Client: The target is a uracil-DNA glycosylase family protein from Anaerovibrio: MAKFHETIKKCRECGIRKYQHPLVDNAPVGNKIIMFVDFVAPFIPSELVNENSAAFPVKKILEPLTRKWQYDGYEFYHTYMCKCLPLLDGIQRKPFKFELQACFTHLQDEIRTLKPQAVFLMGNSTYLTFLSFLRIPFRKWKGFYFEPYVHNKTPYIPITHPSLIVKNNMRNYDLYLDGLNNVLNRCINNK

The starting minibinder is: MKTKEEKQKAFDFAVEEFDDVYDKKGINNKDFPKSFLRFAYKHIDDKNFKELLKEFIEEYLSR

Predicted starting complex, target first:
């Protein structure tokens, strides 16, 4: 468990680490794990960089869903495809593909070790990159009814980024959370 | 020199163009700095901005 956590914290595989240490969630200790994957680590003020809520702001948006499943013994683990902050002249930039590929070995280690029962892929950049690296063809869908891609018995679920739902359309927030709950029940409880 | 937002858009554009060539030509990590500078010269006219890209590449290689 802690081995991948230490490996990520000490990573020097690309040039990005220089500006901000990799953002790493608290490691779950149980075997009922649901994972959320975001794209790129955000800028975190240095005085807050070790605070989990600052490093993973999406957790607050998802709290009604995650609290419900936590009563059933599930733990939630959040991660980024690019765990360090990519800067150019102090300005955030997109990570290069080779940087994402280098960091992808960490994501594969997280998944292999934690064996999550479902993995949410948050936003277009995340799921297009992730599915491309696993060579899984992407299929379009409508609305908030997300179709899982099962790979090595693990369902990977592309979703609209939670921040877009809260920022752009609060009326859809309840429908969005219901959709996430429904797909989790299908993946974990019905099949 | 351009605003932060304009620099970010120019950087993101250069990253996307480099990634496309990287995939098509098989440019590996060792060739990255030179190829990136060539794209920057083609797509970015600002002389000071080109100089910042050179400094970025030198810093990136100093890891």
């Amino acid at each position: 468990m802690a081995k991948f956590h230490e490996t990520i914290k000490k990573c020097r595989e690309c040039g990005i680490r220089k500006y901000q240490h990799p953002l790493v969630d608290n490691a779950p200790v149980g075997n009922k794990i649901i994972m959320f994957v975001d794209f790129v680590a955000p800028f975190i003020p240095s005085e807050l960089v070790n605070e989990n809520s600052a490093a993973f702001p999406v957790k607050k948006i998802l709290e009604p869903l995650t609290r419900k499943w936590q009563y059933d013994g599930y733990e939630f683990y959040h991660t980024y495809m690019c765990k360090c902050l990519p800067l150019l002249d102090g300005i955030q930039r997109k990570p290069f593909k080779f940087e994402l590929q280098a960091c992808f070995t960490h994501l594969q280690d997280e998944i292999r070790t934690l064996k999550p029962q479902a993995v949410f892929l948050m936003g277009n950049s995340t799921y297009l990159t992730f599915l491309s690296f696993l060579r899984i063809p992407f299929r379009k869908w409508k609305g908030f009814y997300f179709e899982p891609y099962v790979h090595n018995k693990t369902p990977y679920i592309p979703i609209t980024h939670p921040s877009l739902i809260v920022k752009n359309n609060m009326r859809n927030y309840d429908l969005y959370l219901d959709g996430l709950n429904n797909v989790l029940n299908r993946c974990i409880n019905n099949k | 020199m351009k605003t932060k937002e304009e620099k970010q858009k120019a950087f993101d554009f250069a990253v996307e163009e480099f990634d496309d060539v990287y995939d098509k030509k098989g440019i590996n990590n060792k060739d990255f700095p030179k190829s990136f500078l060539r794209f920057a010269y083609k797509h970015i006219d600002d002389k000071n901005f080109k100089e910042l890209l050179k400094e970025f590449i030198e810093e990136y290689l100093s890891r």

Consultant: None of these binders has been made or assayed; all structures and outcomes are predictions.

Client: What do Val15Leu in binder helix 1 and Tyr60Asn in helix 3 do?

Consultant: The design ranks lower. Neither it nor the starting binder is placed reliably on the target, so contacts cannot explain why. The start remains our template.

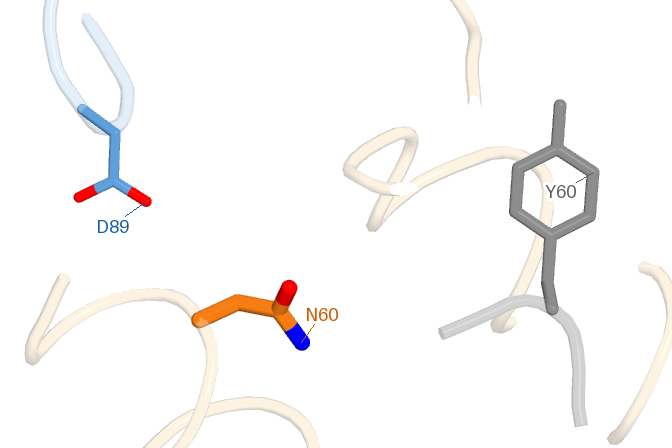
Tyr60Asn near target Asp89, with the old binder overlaid on the new pose (old side chain gray, new orange, target blue). Throughout, dashed lines are the polar contacts of just the one model drawn; the text follows the consensus of the predictions, so the two can differ.

Client: And Lys7Arg in helix 1, with Pro33Gly in helix 2?

Consultant: Predicted binding is improved, and this becomes the template. A defined pose emerges, with Arg7 forming a salt bridge to target Asp89. Gly33 makes no consistent contact, but removing proline could relax helix 2, so either substitution may contribute.

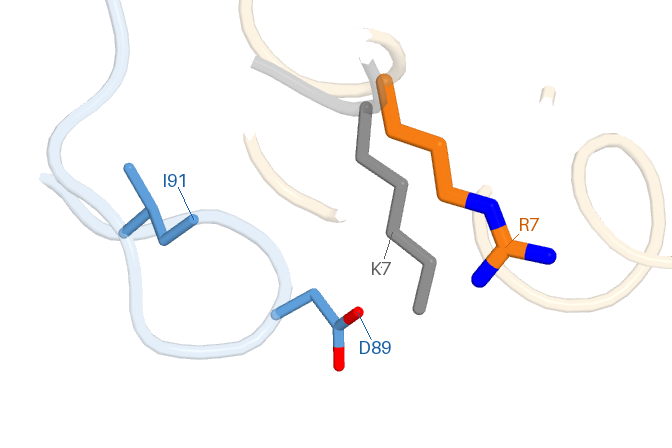
Lys7Arg beside target Asp89 and Ile91.

Client: What about Gln8His and Asp19Asn, both in helix 1?

Consultant: The pair ranks higher and is kept. Gln8 touched target Ile91; His8 adds packing and a backbone hydrogen bond with target Leu88. Asn19 retains aspartate's hydrogen bond to the target Lys97 backbone but leaves Phe96. The binder also shifts, gaining contacts with target Glu13, Phe98 and Phe133 while losing others, so the benefit may be distributed.

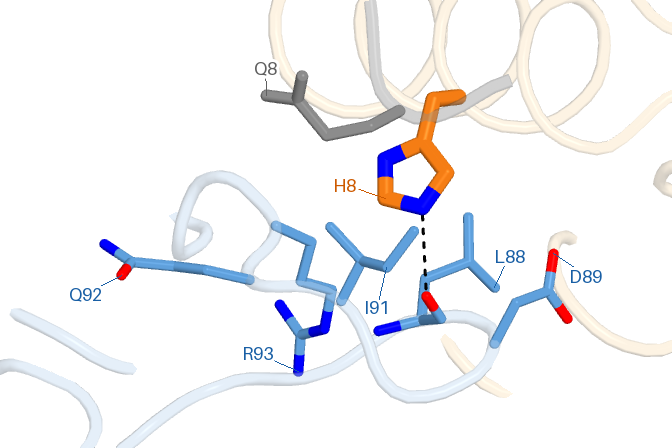
Gln8His with target Leu88, Ile91 and Arg93.

Client: Suppose His8Phe is paired with Leu37Ala in helix 2?

Consultant: Predicted binding is sharply reduced, and no reliable pose remains. Phenylalanine's ring cannot hydrogen-bond to target Leu88, while alanine offers target Phe96 and Phe98 less surface than leucine. Either could be responsible.

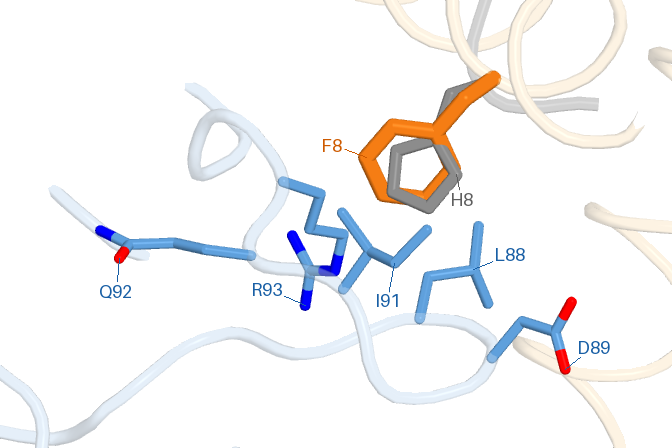
His8Phe near target Leu88 and Ile91.

Client: And Leu37Ala with the loop substitution Asn28Ile?

Consultant: The calculation favors this, and both join the template. Ala37 still reaches target Phe96 and Phe98, while position 28 makes no lasting contact before or after. The contacts leave the gain unexplained, but Phe8 now looks the likelier cause of the previous loss.

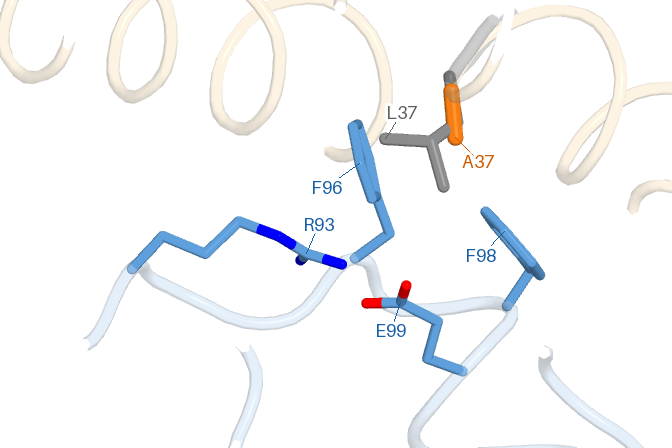
Leu37Ala beside target Phe96 and Phe98.

Client: How does His8Phe fare with Phe36Met in helix 2?

Consultant: It ranks far lower. Phe8 preserves packing against target Leu88, Ile91 and Arg93, but loses the backbone hydrogen bond. Position 36 moves from target Phe96 to Phe98, and binder Glu16 loses its salt bridge to target Lys94.

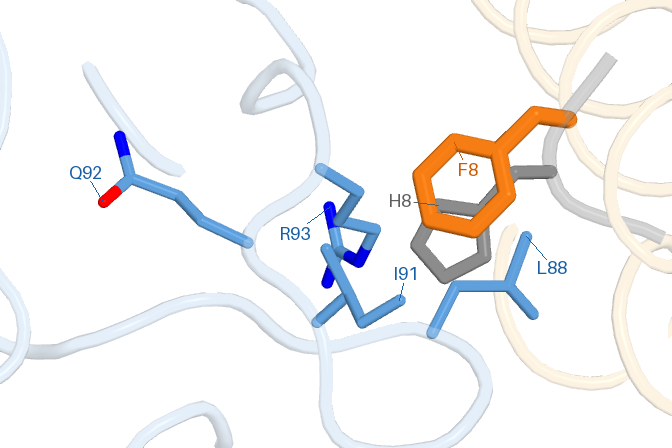
His8Phe among target Leu88, Ile91 and Arg93.

Client: What of Val15Ala, with Lys30Gln in helix 2?

Consultant: They are predicted to be strongly deleterious, leaving the pose uncertain. Val15 rests against target Lys94 and Phe96, and Lys30 pairs with target Glu13. Shrinking one and neutralizing the other plausibly weakens both sites.

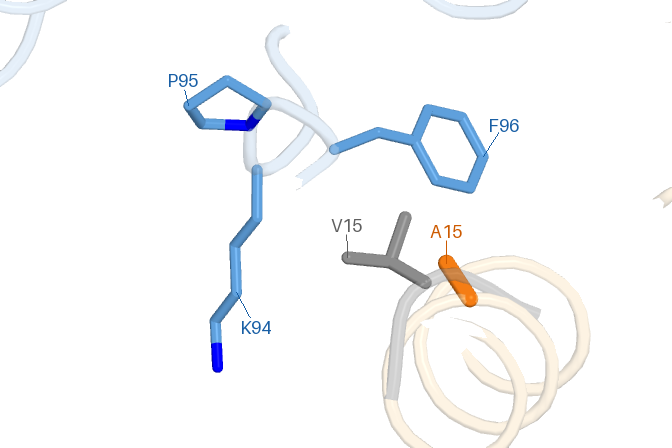
Val15Ala near target Lys94, Pro95 and Phe96.

Client: Phe18Tyr and Asp23Leu, in helix 1?

Consultant: The design ranks much lower and cannot be placed confidently. Leucine cannot replace Asp23's salt bridge to target Lys97, and tyrosine may bury a hydroxyl where Phe18 meets the nonpolar rings of target Phe96 and Phe98.

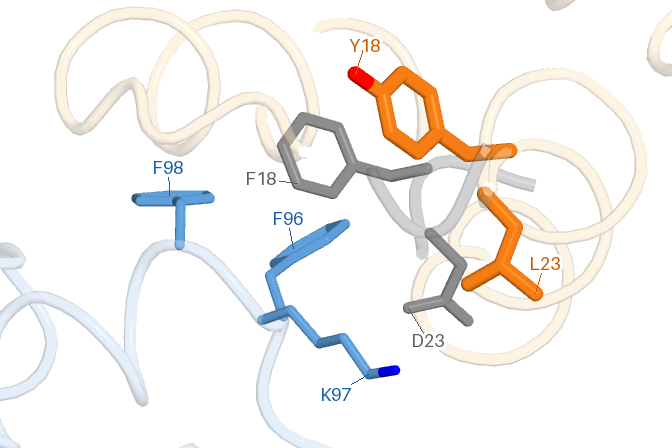
Phe18Tyr and Asp23Leu overlaid on the earlier pose, with target Phe96, Lys97 and Phe98.

Client: What if His8Gln and Asn19Asp restore the starting residues?

Consultant: Predicted binding is greatly reduced, with no dependable pose. This agrees with the earlier gain from His8 and Asn19, which hydrogen-bond to the target backbone at Leu88 and Lys97, but again does not separate them.

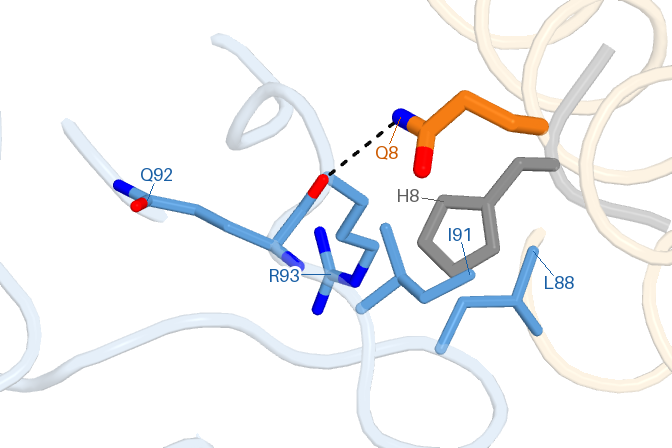
His8Gln with target Leu88, Ile91 and Arg93.

Client: And His8Phe with Ala37Val?

Consultant: The modelled interface deteriorates. Val37 touches target Phe96 and Phe98 as alanine does, while Phe8 again packs without the hydrogen bond. Target Lys94 switches its salt bridge from binder Glu16 to Asp12. Packing alone seems insufficient at position 8.

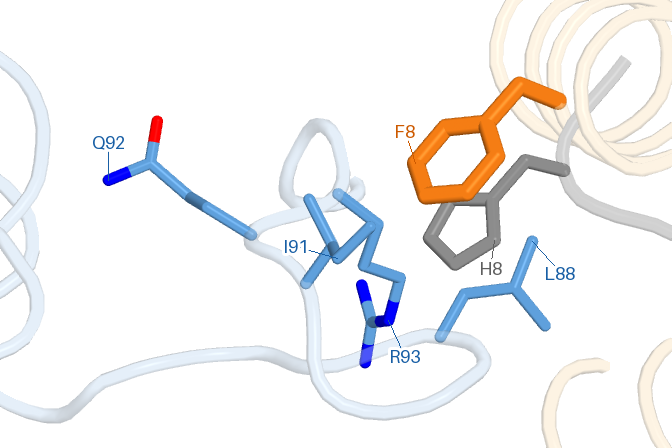
His8Phe beside target Leu88, Ile91 and Arg93.

Client: How about Phe11Trp and Asn19Ser, along helix 1?

Consultant: The calculation strongly disfavors them. Trp11 keeps phenylalanine's contacts with target Leu88, Arg93 and Phe96, adding a hydrogen bond to the Lys94 backbone. However, the shorter Ser19 loses its bond to target Lys97 and the binder shifts, perhaps to accommodate the larger ring. A new hydrogen bond need not mean a net gain.

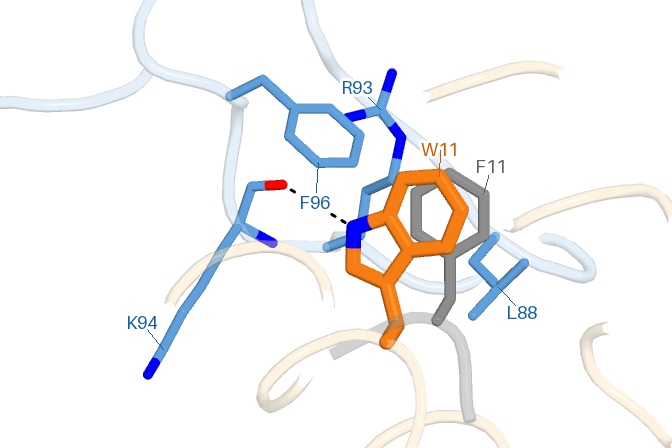
Phe11Trp among target Leu88, Arg93, Lys94 and Phe96.

Client: His8Val with Val15Phe?

Consultant: That ranks far lower, without a settled pose. Valine lacks histidine's hydrogen-bonding group, and Phe15 may crowd target Lys94 and Phe96, where Val15 fits.

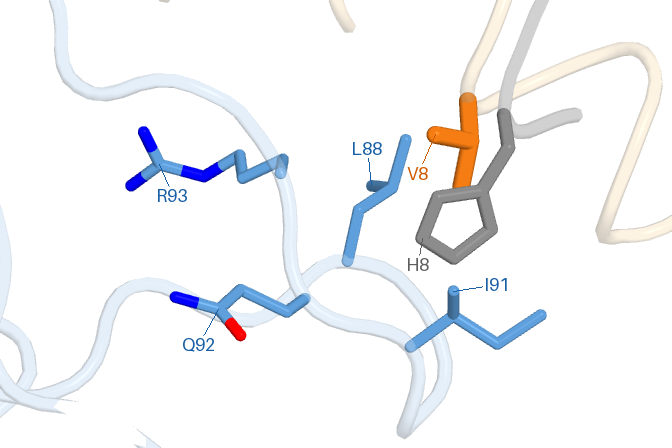
His8Val near target Leu88, Ile91 and Arg93.

Client: What happens with Phe11Leu and the loop substitution Ile27Val?

Consultant: Predicted binding is much reduced, and placement becomes unreliable. Ile27 has no persistent target contact, so suspicion falls on removing Phe11's ring from among target Leu88, Arg93 and Phe96.

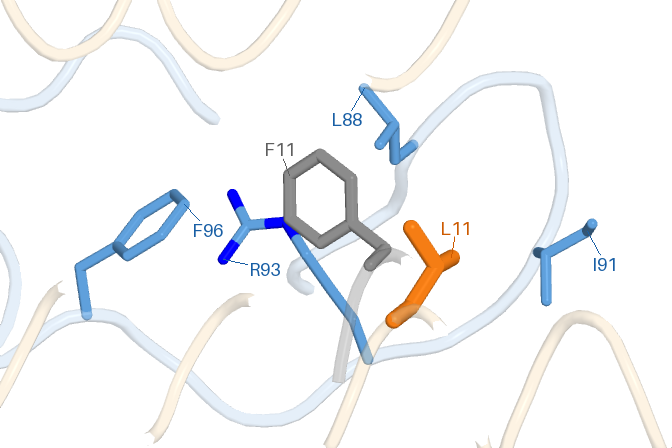
Phe11Leu with target Leu88, Arg93 and Phe96.

Client: And Phe18Trp with Asp23Met?

Consultant: This is heavily disfavored, with no clear pose. Methionine removes the charge facing target Lys97, and tryptophan may be too bulky beside target Phe96 and Phe98. Positions 18 and 23 again change together, so their effects are inseparable.

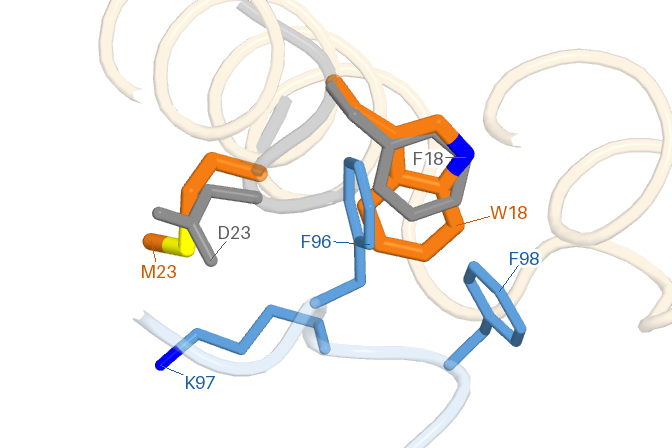
Phe18Trp and Asp23Met beside target Phe96, Lys97 and Phe98.

Client: What do Arg7Tyr and Gly33Thr give?

Consultant: A far lower rank and an unresolved pose. Tyrosine cannot form arginine's salt bridge with target Asp89. Gly33 only grazes target Phe98, and a branched side chain might fit poorly there.

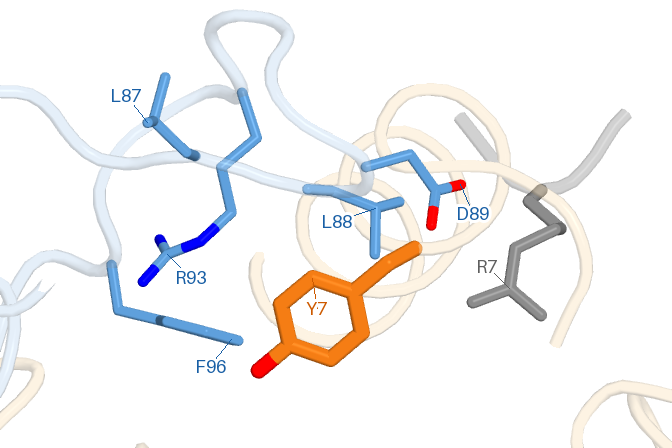
Arg7Tyr overlaid on the earlier pose, near target Leu88, Asp89 and Arg93.

Client: Tyr22Thr in helix 1, with Ala37Leu?

Consultant: The modelled interface deteriorates markedly. Tyr22 lies against target Lys97, Gln101 and Phe133 and hydrogen-bonds to Gln101; the small threonine maintains none of this. Leu37 keeps target Phe96 but loses Phe98.

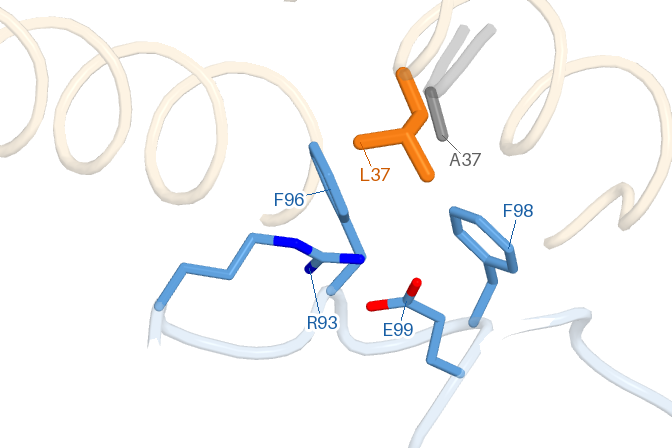
Ala37Leu near target Phe96 and Phe98.

Client: Tyr22Phe, with Lys50Glu in helix 3?

Consultant: The pair is predicted to be beneficial and enters the template. Phe22 gives up the hydrogen bond but keeps tyrosine's packing and adds target Phe98, suggesting that the ring matters more than the hydroxyl. Position 50 has no regular target partner in either form, though its charge reversal may contribute.

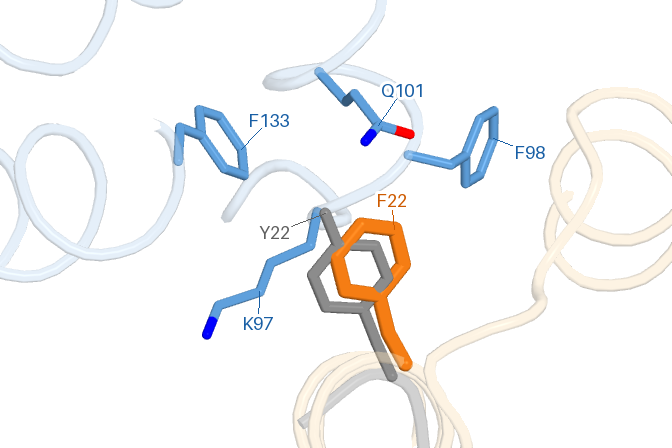
Tyr22Phe among target Lys97, Phe98, Gln101 and Phe133.

Client: And Lys4Arg in helix 1, with Phe11Leu?

Consultant: This ranks much lower and lacks a trustworthy pose. Lys4 touches target Asp89, and arginine preserves its charge. Phe11Leu, shared with another large loss, is the likelier cause, though it is not isolated.

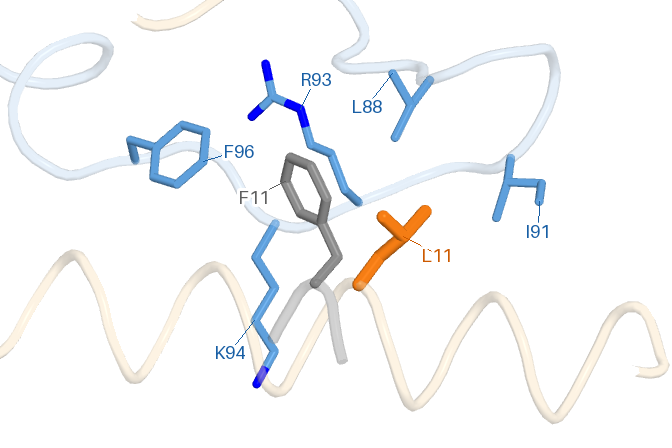
Phe11Leu beside target Leu88, Arg93 and Phe96.

Client: Which design is best overall?

Consultant: The template carrying Lys7Arg, Gln8His, Asp19Asn, Tyr22Phe, Asn28Ile, Pro33Gly, Leu37Ala and Lys50Glu ranks far above the start, with a confidently modelled interface: MKTKEERHKAFDFAVEEFNDVFDKKGIINKDFGKSFARFAYKHIDDKNFEELLKEFIEEYLSR

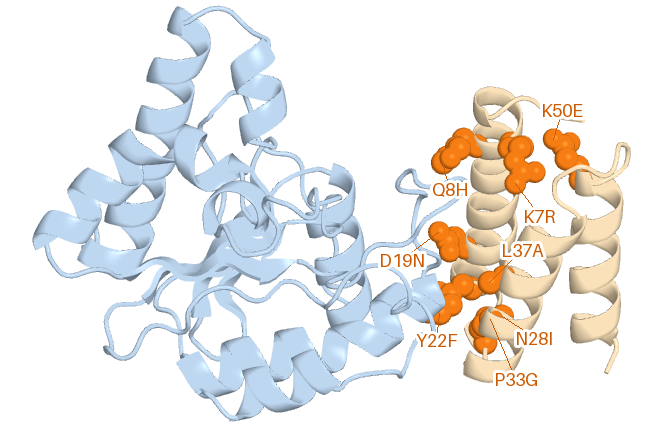
The final complex, with the target pale blue, the binder pale orange and substituted side chains as orange spheres.

Client: What does this target want from a binder?

Consultant: The predictions favor nonpolar packing around target Leu88, Phe96 and Phe98. Binder helix 1 supplies phenylalanines at 11, 18 and 22 and a compact Val15, supported by Phe36 and a small Ala37 in helix 2. Binder His8 and Asn19 hydrogen-bond to the target's loop backbone, as do Lys34 and Tyr41. Complementary charges complete the site: binder Arg7, Glu16, Asp23 and Lys30 pair with target Asp89, Lys94, Lys97 and Glu13, respectively.

The calculation disfavors designs that replace His8, resize positions 11, 15 or 18, remove the ring at 22, or neutralize positions 7, 23 or 30. Because the substitutions come in pairs, each single-position preference remains an inference.